The target was a bacterial HEPN domain-containing protein.

Target sequence: MNPESHRRVAERIERSLAVCRDDDWEMQIEAAMLAGTHWANYALHRHGVSEHGADIVHTSMLVVNTLRKYSIVEPDVLRALGEIEELRPLFVRGDVEGGRAAARHALTLLQQIGERARRAG

Starting nanobody, numbered sequentially along the chain: EVQLVESGGGLVKPGGSLRLSCAASGFTVSTSRMAWFRQAPGKEREFVSKILSLGFLRYADSVKGRFTISRDNAKNSLYLQMNSLRAEDTAVYYCARDLFPGFPGLMIWGQGTLVTVSS

Predicted structure:
Amino acid sequence: MNPESHRRVAERIERSLAVCRDDDWEMQIEAAMLAGTHWANYALHRHGVSEHGADIVHTSMLVVNTLRKYSIVEPDVLRALGEIEELRPLFVRGDVEGGRAAARHALTLLQQIGERARRAG
Amino acid sequence: EVQLVESGGGLVKPGGSLRLSCAASGFTVSTSRMAWFRQAPGKEREFVSKILSLGFLRYADSVKGRFTISRDNAKNSLYLQMNSLRAEDTAVYYCARDLFPGFPGLMIWGQGTLVTVSS
Repeated sequence: MNPESHRRVAERIERSLAVCRDDDWEMQIEAAMLAGTHWANYALHRHGVSEHGADIVHTSMLVVNTLRKYSIVEPDVLRALGEIEELRPLFVRGDVEGGRAAARHALTLLQQIGERARRAG
Repeated sequence: EVQLVESGGGLVKPGGSLRLSCAASGFTVSTSRMAWFRQAPGKEREFVSKILSLGFLRYADSVKGRFTISRDNAKNSLYLQMNSLRAEDTAVYYCARDLFPGFPGLMIWGQGTLVTVSS
């Protein structure tokens, strides 16, 4: 997907998140991951380190050498995205208490990803 | 320099308890992702427990309900309270700083502390 398509989709998801209620934490975490993934791909395409046909779906699917390559240019973006992914087993697929706080954390990480990704290139 | 020093290992009978400590230097534990792993003789190092950035906890299924991970921000230390110990818990226990979620090869490790559970 080209960089501008990633940015457009990420921004549309972020607008939807701005009106979500606190008790929708599963959806907020999933949406934060999706928007964060688009921002990460945007940044990596802008840096020229990833091809438009080789988008990240989940950081956990990357081989270590690819993760290292991408982390040279955007270490904080990749880390933050991985942290959002890590919340899913607990608060989306699991029944751990604290989903509202987890969703707020996911949204803070998404904001950080977006801020850094907009400066890419 | 980042360092992690484990202590508190020893010999304990089945059903007993131990508390492991990990003193950290060169970084702040309270804002870091921290984990415990263990390695039994002849086996690969395996996940035991983790604290995420905001203090959310994860446990391996084999230790859930018996082990408790915690940290003390004033002492810059990580702890593992191990209750109802079993022979299969015998291992070298390692404290780790988790630099990237899902990538154990990127962790910073301590030297380990031996826990032996035997009659």

Every structure and effect described here came from computational prediction, and none was measured.

The first mutant carried F56→A/L57→I in the binder's CDR2. F56 had rested against target F91, A101 and A102, while L57 only grazed target L90. The pair yielded a binder predicted to grip less firmly than the starting design, which remained the parent sequence. No reliable pose emerged. Losing the aromatic ring may have cost hydrophobic packing, but the two mutations were not separated.

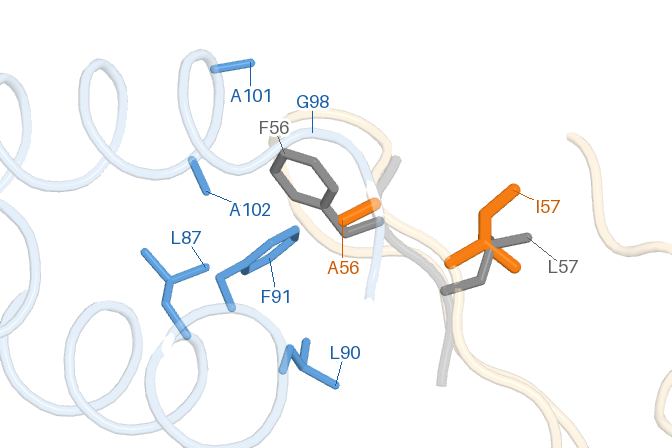
F56→A/L57→I near target L90, F91, A101 and A102, with old side chains in gray, new ones in orange and target residues in blue. The close-ups each come from a single predicted structure, whose polar contacts are dashed; the text follows the consensus of the predictions, so the two can differ.

L54→T replaced a CDR2 leucine that lay against target H105. Predicted affinity was essentially neither gained nor lost, and the parent sequence was kept. The complex could not be modelled with confidence, so how the smaller, polar threonine was accommodated remained unclear.

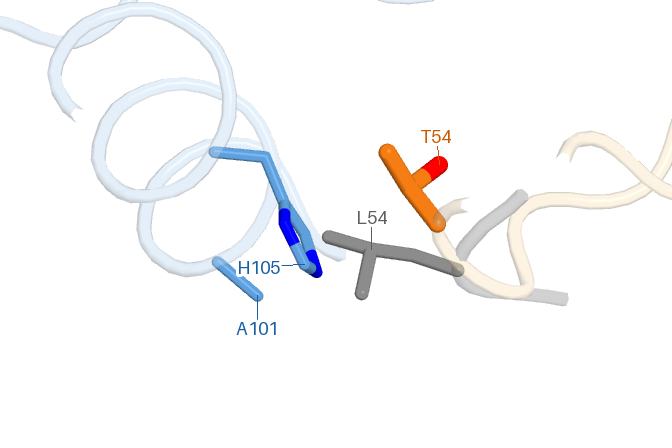
L54→T beside target A101 and H105.

R33→V removed a CDR1 arginine that touched target E83 and formed a salt bridge with target E86. Predicted binding improved greatly, and this mutant became the parent sequence. Valine kept the E83 contact, while binder R58 took over the bridge to E86. The backbone of binder L99 also gained a hydrogen bond to target R79, although some packing was lost elsewhere. A compact side chain probably let the loops settle better, with another arginine available to pair with the acid.

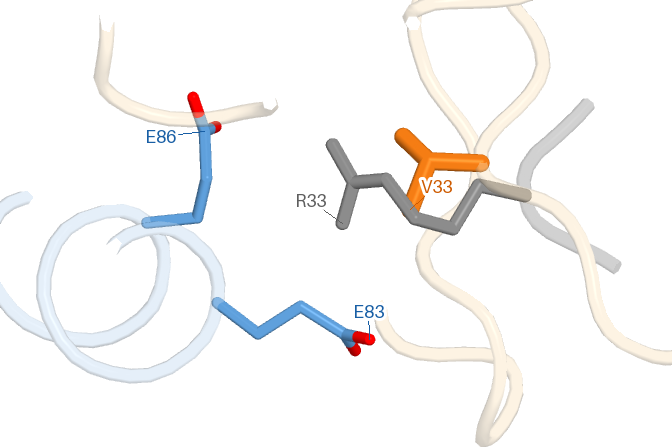
R33→V beside target E83 and E86.

V33→L/L52→Y enlarged two side chains facing a target helix, where V33 had touched target E83 and L52, in CDR2, target E86. The pair was a predicted winner for binding and was carried forward. L33 reached target R79 as well as E83. Y52 lay across target E83, E86 and H105 and hydrogen-bonded to E86, while binder S53 gained hydrogen bonds to target R79 and E83. The bridge from binder R58 was lost. Tyrosine plausibly suited this spot by offering both a packing surface and a hydroxyl for the acid, though the credit belonged to the pair.

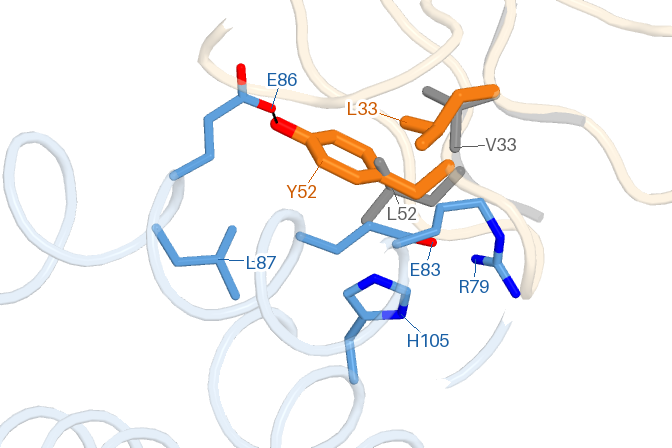
V33→L/L52→Y near target R79, E83, E86 and H105, with the old binder laid onto the new pose.

L33→I swapped the leucine against target R79 and E83 for its isomer. The computed verdict was roughly neutral for binding, so leucine stayed. Isoleucine touched the same residues, although binder Y52 slipped off target H105. Aliphatic character seemed to matter more here than where the side chain branched.

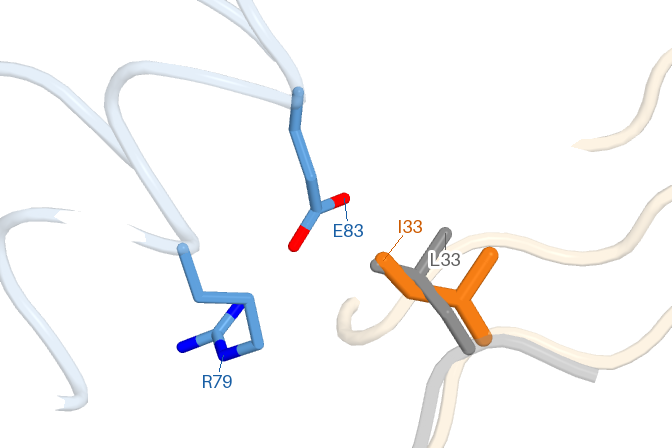
L33→I beside target R79 and E83.

Y52→F/F56→Y/R58→N altered much of CDR2. Y52 had hydrogen-bonded to target E86, F56 had covered target L87, F91, A101, A102 and H105, and R58 had leaned on target L90. The expected effect on affinity was strongly detrimental. F52 could not make the hydrogen bond, Y56 left both target alanines, and N58 scarcely reached L90. Any of these losses could have contributed.

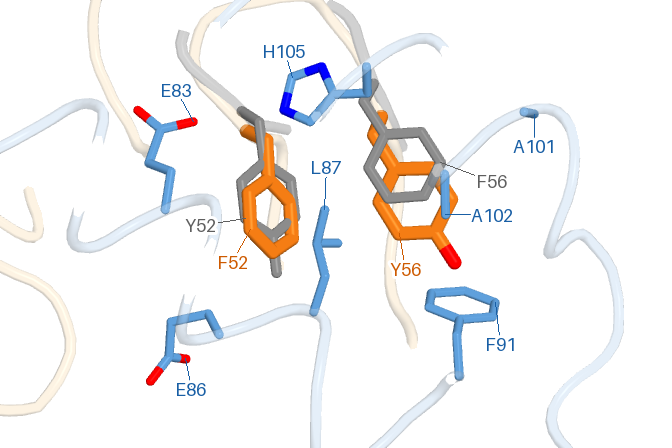
Y52→F/F56→Y near target E86, L87, F91, A101, A102 and H105.

L33→D put an acid where leucine had met target R79 and E83. It yielded a binder predicted to hold the target far less firmly than the parent sequence. D33 sat near the like charge of E83, and binder S53 lost its hydrogen bonds to both target residues. Repulsion and lost packing were the likely causes, and a restored bridge from binder R58 to target E86 did not compensate.

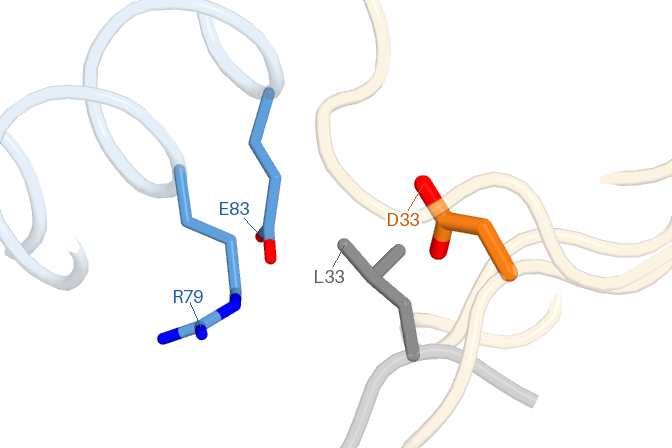
L33→D beside target R79 and E83.

F103→L trimmed a CDR3 ring that spanned target T59, S60, L62, V64 and L67. As a result, predicted affinity fell. Leucine retained only L67, and binder F100 lost its contact with target R79. This largely nonpolar patch apparently needed the breadth of the ring as well as its hydrophobicity.

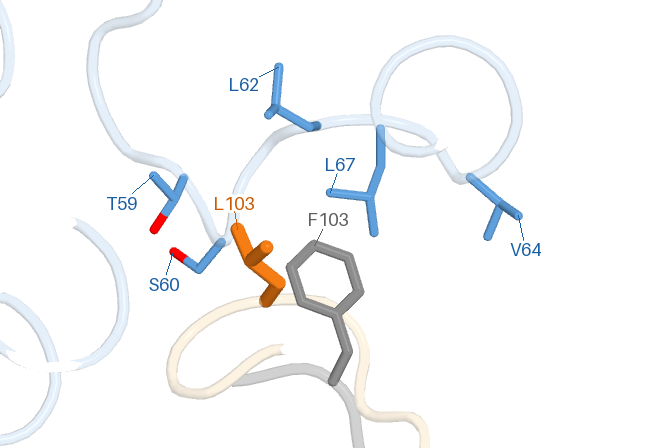
F103→L against target T59, S60, L62, V64 and L67.

L33→Y/D98→R changed the leucine on target R79 and E83 together with a CDR3 aspartate lying near the like charge of target E86. Modelled binding was much weakened relative to the parent sequence. R98 found no stable partner on the target, so reversing the charge produced no salt bridge. Y33 hydrogen-bonded to E86, while binder Y52 lost that bond. The tyrosines may have competed for the acid, but neither mutation was tested alone.

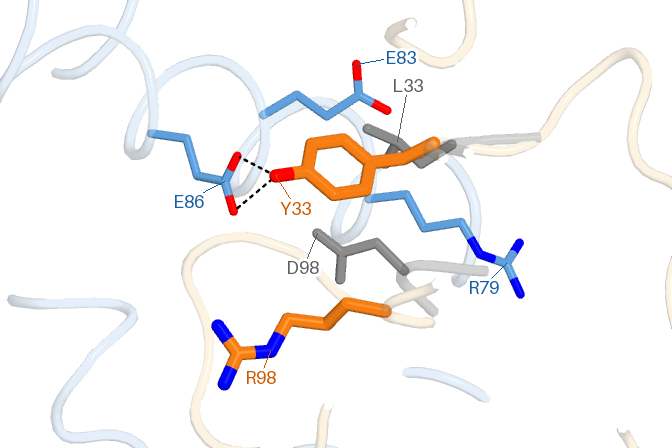
L33→Y/D98→R near target R79, E83 and E86.

L54→F enlarged a leucine that by then lay along a target helix at H105, T108, L109 and Q112. It was a predicted loser for binding by a wide margin. The ring kept H105 but otherwise moved to target L87, A101 and A102, where binder F56 had sat. Binder L33 and Y52 both came away from target E83, suggesting that the added bulk shifted the whole pose.

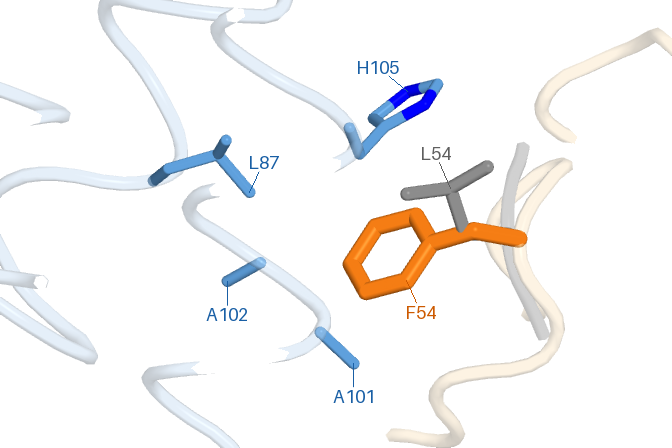
L54→F near target L87, A101, A102 and H105, with the old binder laid onto the new pose.

L54→P put proline in place of the same helix-facing leucine. The computed verdict was strongly destabilizing for binding. Proline reached only target H105, and neighbouring binder S53 lost its hydrogen bond to target R79 and its backbone bond to target E83. Proline restricts the backbone and lacks an amide hydrogen, so it probably disturbed the loop as well as shortening its reach.

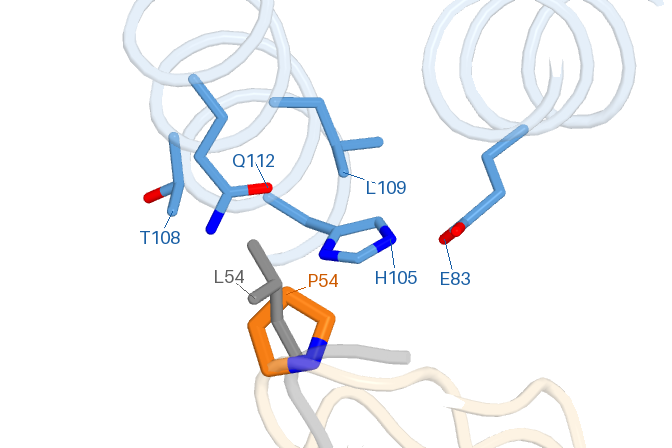
L54→P near target E83, H105, T108, L109 and Q112.

L33→D/D98→K/F100→A changed the leucine on target R79 and E83, the aspartate near target E86, and a CDR3 phenylalanine on target L67 and R79. The expected effect on affinity was severely detrimental, and no trustworthy pose was obtained. L33→D had been very costly alone and might have sufficed, leaving the roles of the other mutations unresolved.

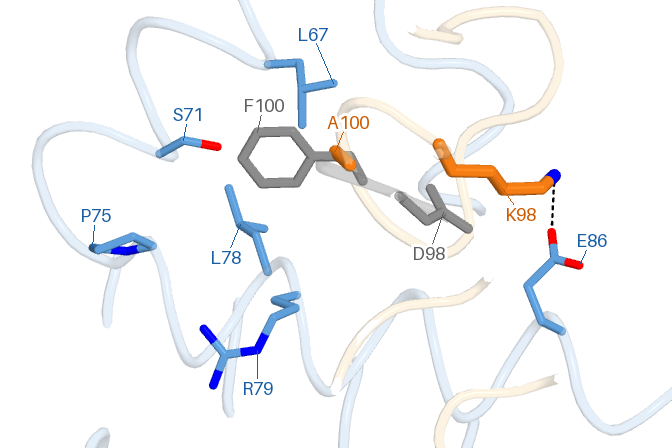
D98→K/F100→A near target L67, L78, R79 and E86.

Y52→F/F56→D/D98→G removed the hydroxyl bonded to target E86, the ring on the patch around target F91 and A102, and the acid near E86. The resulting binder was predicted to grip far less firmly than the parent sequence. Its placement was too uncertain to read contacts from. A charge on a mostly hydrophobic patch was one plausible cause, and the missing hydrogen bond another.

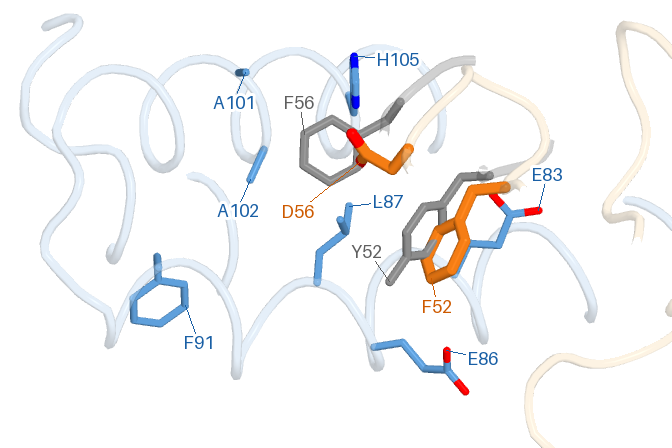
Y52→F/F56→D near target E86, L87, F91, A101 and A102.

P101→A replaced a CDR3 proline seated on target G82, E83 and E86. Predicted affinity was lost as a result. Alanine held only E86, and binder Y52 lost packing against target E86 and H105, despite new contacts elsewhere. Glycine leaves a shallow hollow on a helix, and proline probably filled the one at G82 while stiffening its own loop.

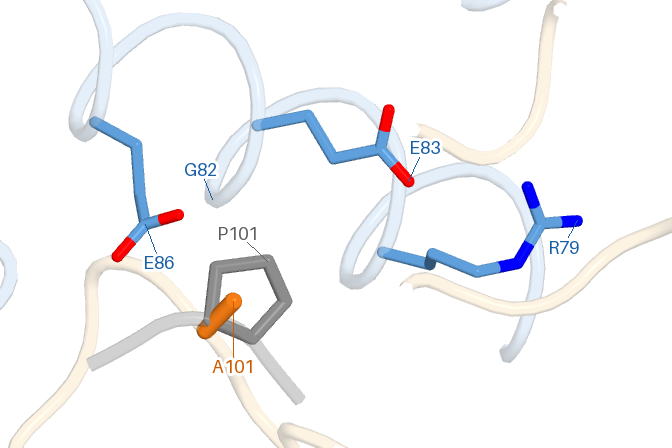
P101→A beside target R79, G82, E83 and E86.

L33→A/L54→A shortened the leucine on target R79 and E83 and the one running from target H105 to Q112. Modelled binding weakened sharply. A33 made no lasting contact, A54 touched only H105, and binder Y52 and S53 also lost contacts. The methyl groups seemed too short to reach as the leucines had, though the cost could not be divided between them.

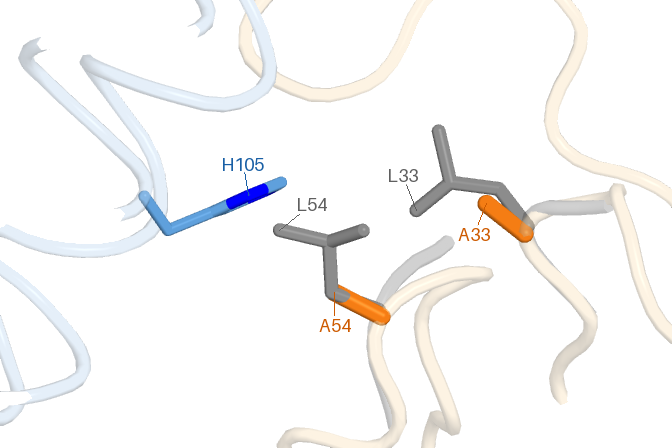
L33→A/L54→A with target H105, the old binder laid onto the new pose.

F56→L/L99→Y/F100→I involved both CDR2 and CDR3. F56 had covered target L87, F91, A101, A102 and H105, L99 had brushed target R79, and F100 had rested on target L67 and R79. The combination was a predicted winner for binding and became the parent sequence. L56 kept A101, A102 and H105, Y99 only skimmed the surface, and I100 added target L78 and G82. Binder Y52 gained target L87, and binder R58 bridged to target E86 again. The smaller aliphatic residues may have allowed a closer fit, but no mutation was isolated.

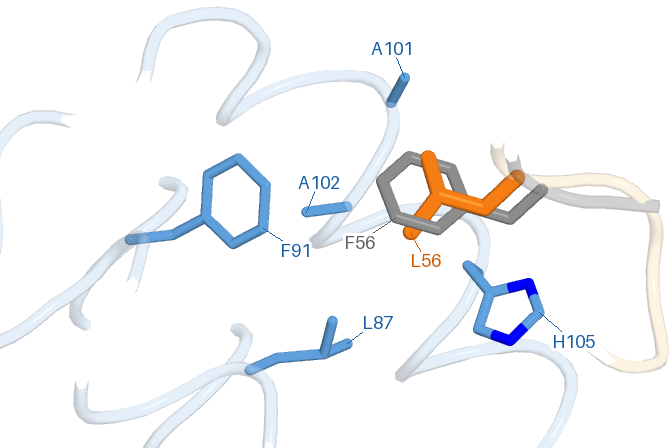
F56→L near target L87, F91, A101, A102 and H105.

Y99→I replaced the tyrosine that lightly brushed target S71, P75 and R79. The computed verdict was about neutral for binding, and tyrosine was retained. I99 just grazed R79, and binder I100 lost target G82. With so little contact from either side chain, position 99 appeared to be peripheral.

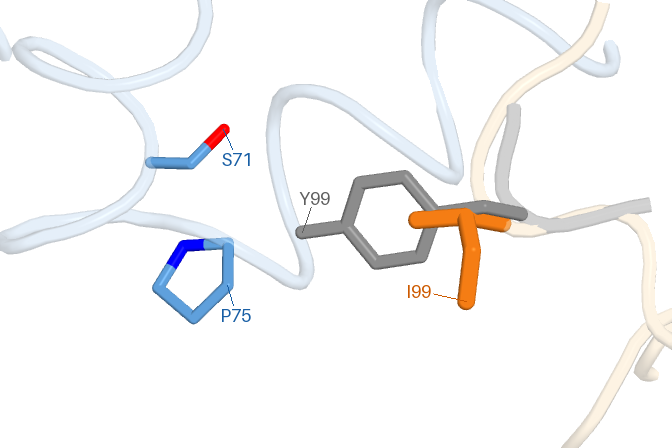
Y99→I near target S71 and P75.

Y52→R/P101→S changed the tyrosine on target E83, E86, L87 and H105 and the proline on target G82 and E86. The expected effect on affinity was heavily detrimental, and no dependable pose was available to explain it. Losing both rings may have cost more in shape than a positive charge near the acids could repay.

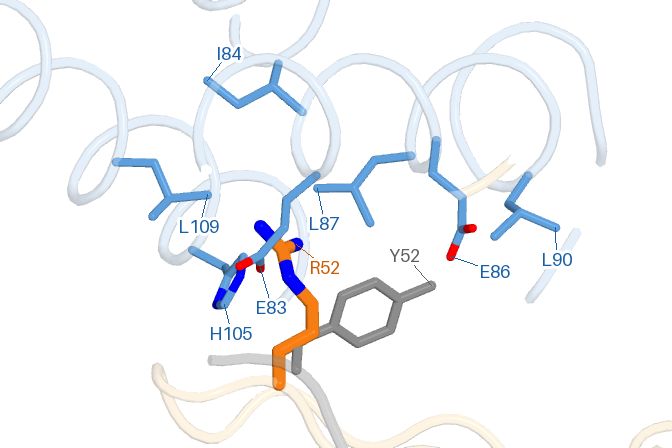
Y52→R near target E83, E86, L87 and H105, with the mutant laid onto the earlier design's pose.

The best design overall differed from the start by R33→L/L52→Y/F56→L/L99→Y/F100→I. It was predicted to bind far better than the starting nanobody, with a confidently modelled interface.

Final sequence: EVQLVESGGGLVKPGGSLRLSCAASGFTVSTSLMAWFRQAPGKEREFVSKIYSLGLLRYADSVKGRFTISRDNAKNSLYLQMNSLRAEDTAVYYCARDYIPGFPGLMIWGQGTLVTVSS

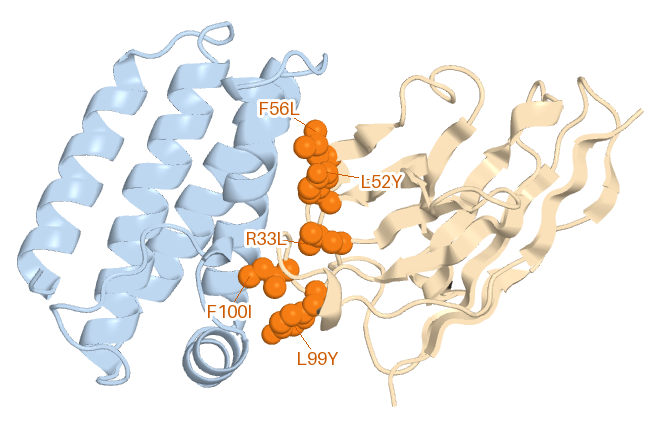
The whole final complex, with the target in pale blue, the binder in pale orange and side chains that differ from the start as orange spheres.

Taken together, the predictions favored hydrophobic packing across the target's helices, arranged around a polar center at target R79, E83 and E86. At that center, they favored a medium aliphatic residue, leucine or isoleucine, at binder position 33, and proline at 101. Binder Y52 and S53 supplied hydrogen bonds, and K50 and R58 formed salt bridges with target E86, although none of these was tested alone.

On one flank, the predictions favored binder L54 along target H105, T108 and L109, with threonine tolerated in the starting background, and a hydrophobic residue at binder 56 over target A101 and A102. On the other, they favored the broad ring of binder F103 on the patch from target T59 to L67, and a hydrophobic residue at binder 100. Leucine at 56 and isoleucine at 100 were supported only in combination, while position 99 accepted tyrosine or isoleucine.

The single changes to avoid in the binder were arginine or aspartate at 33, phenylalanine or proline at 54, alanine at 101 and leucine at 103. Although the center of the site was acidic, every combination that added a positive charge near it was predicted to bind worse, so fit appeared to be a better guide than opposite charge alone.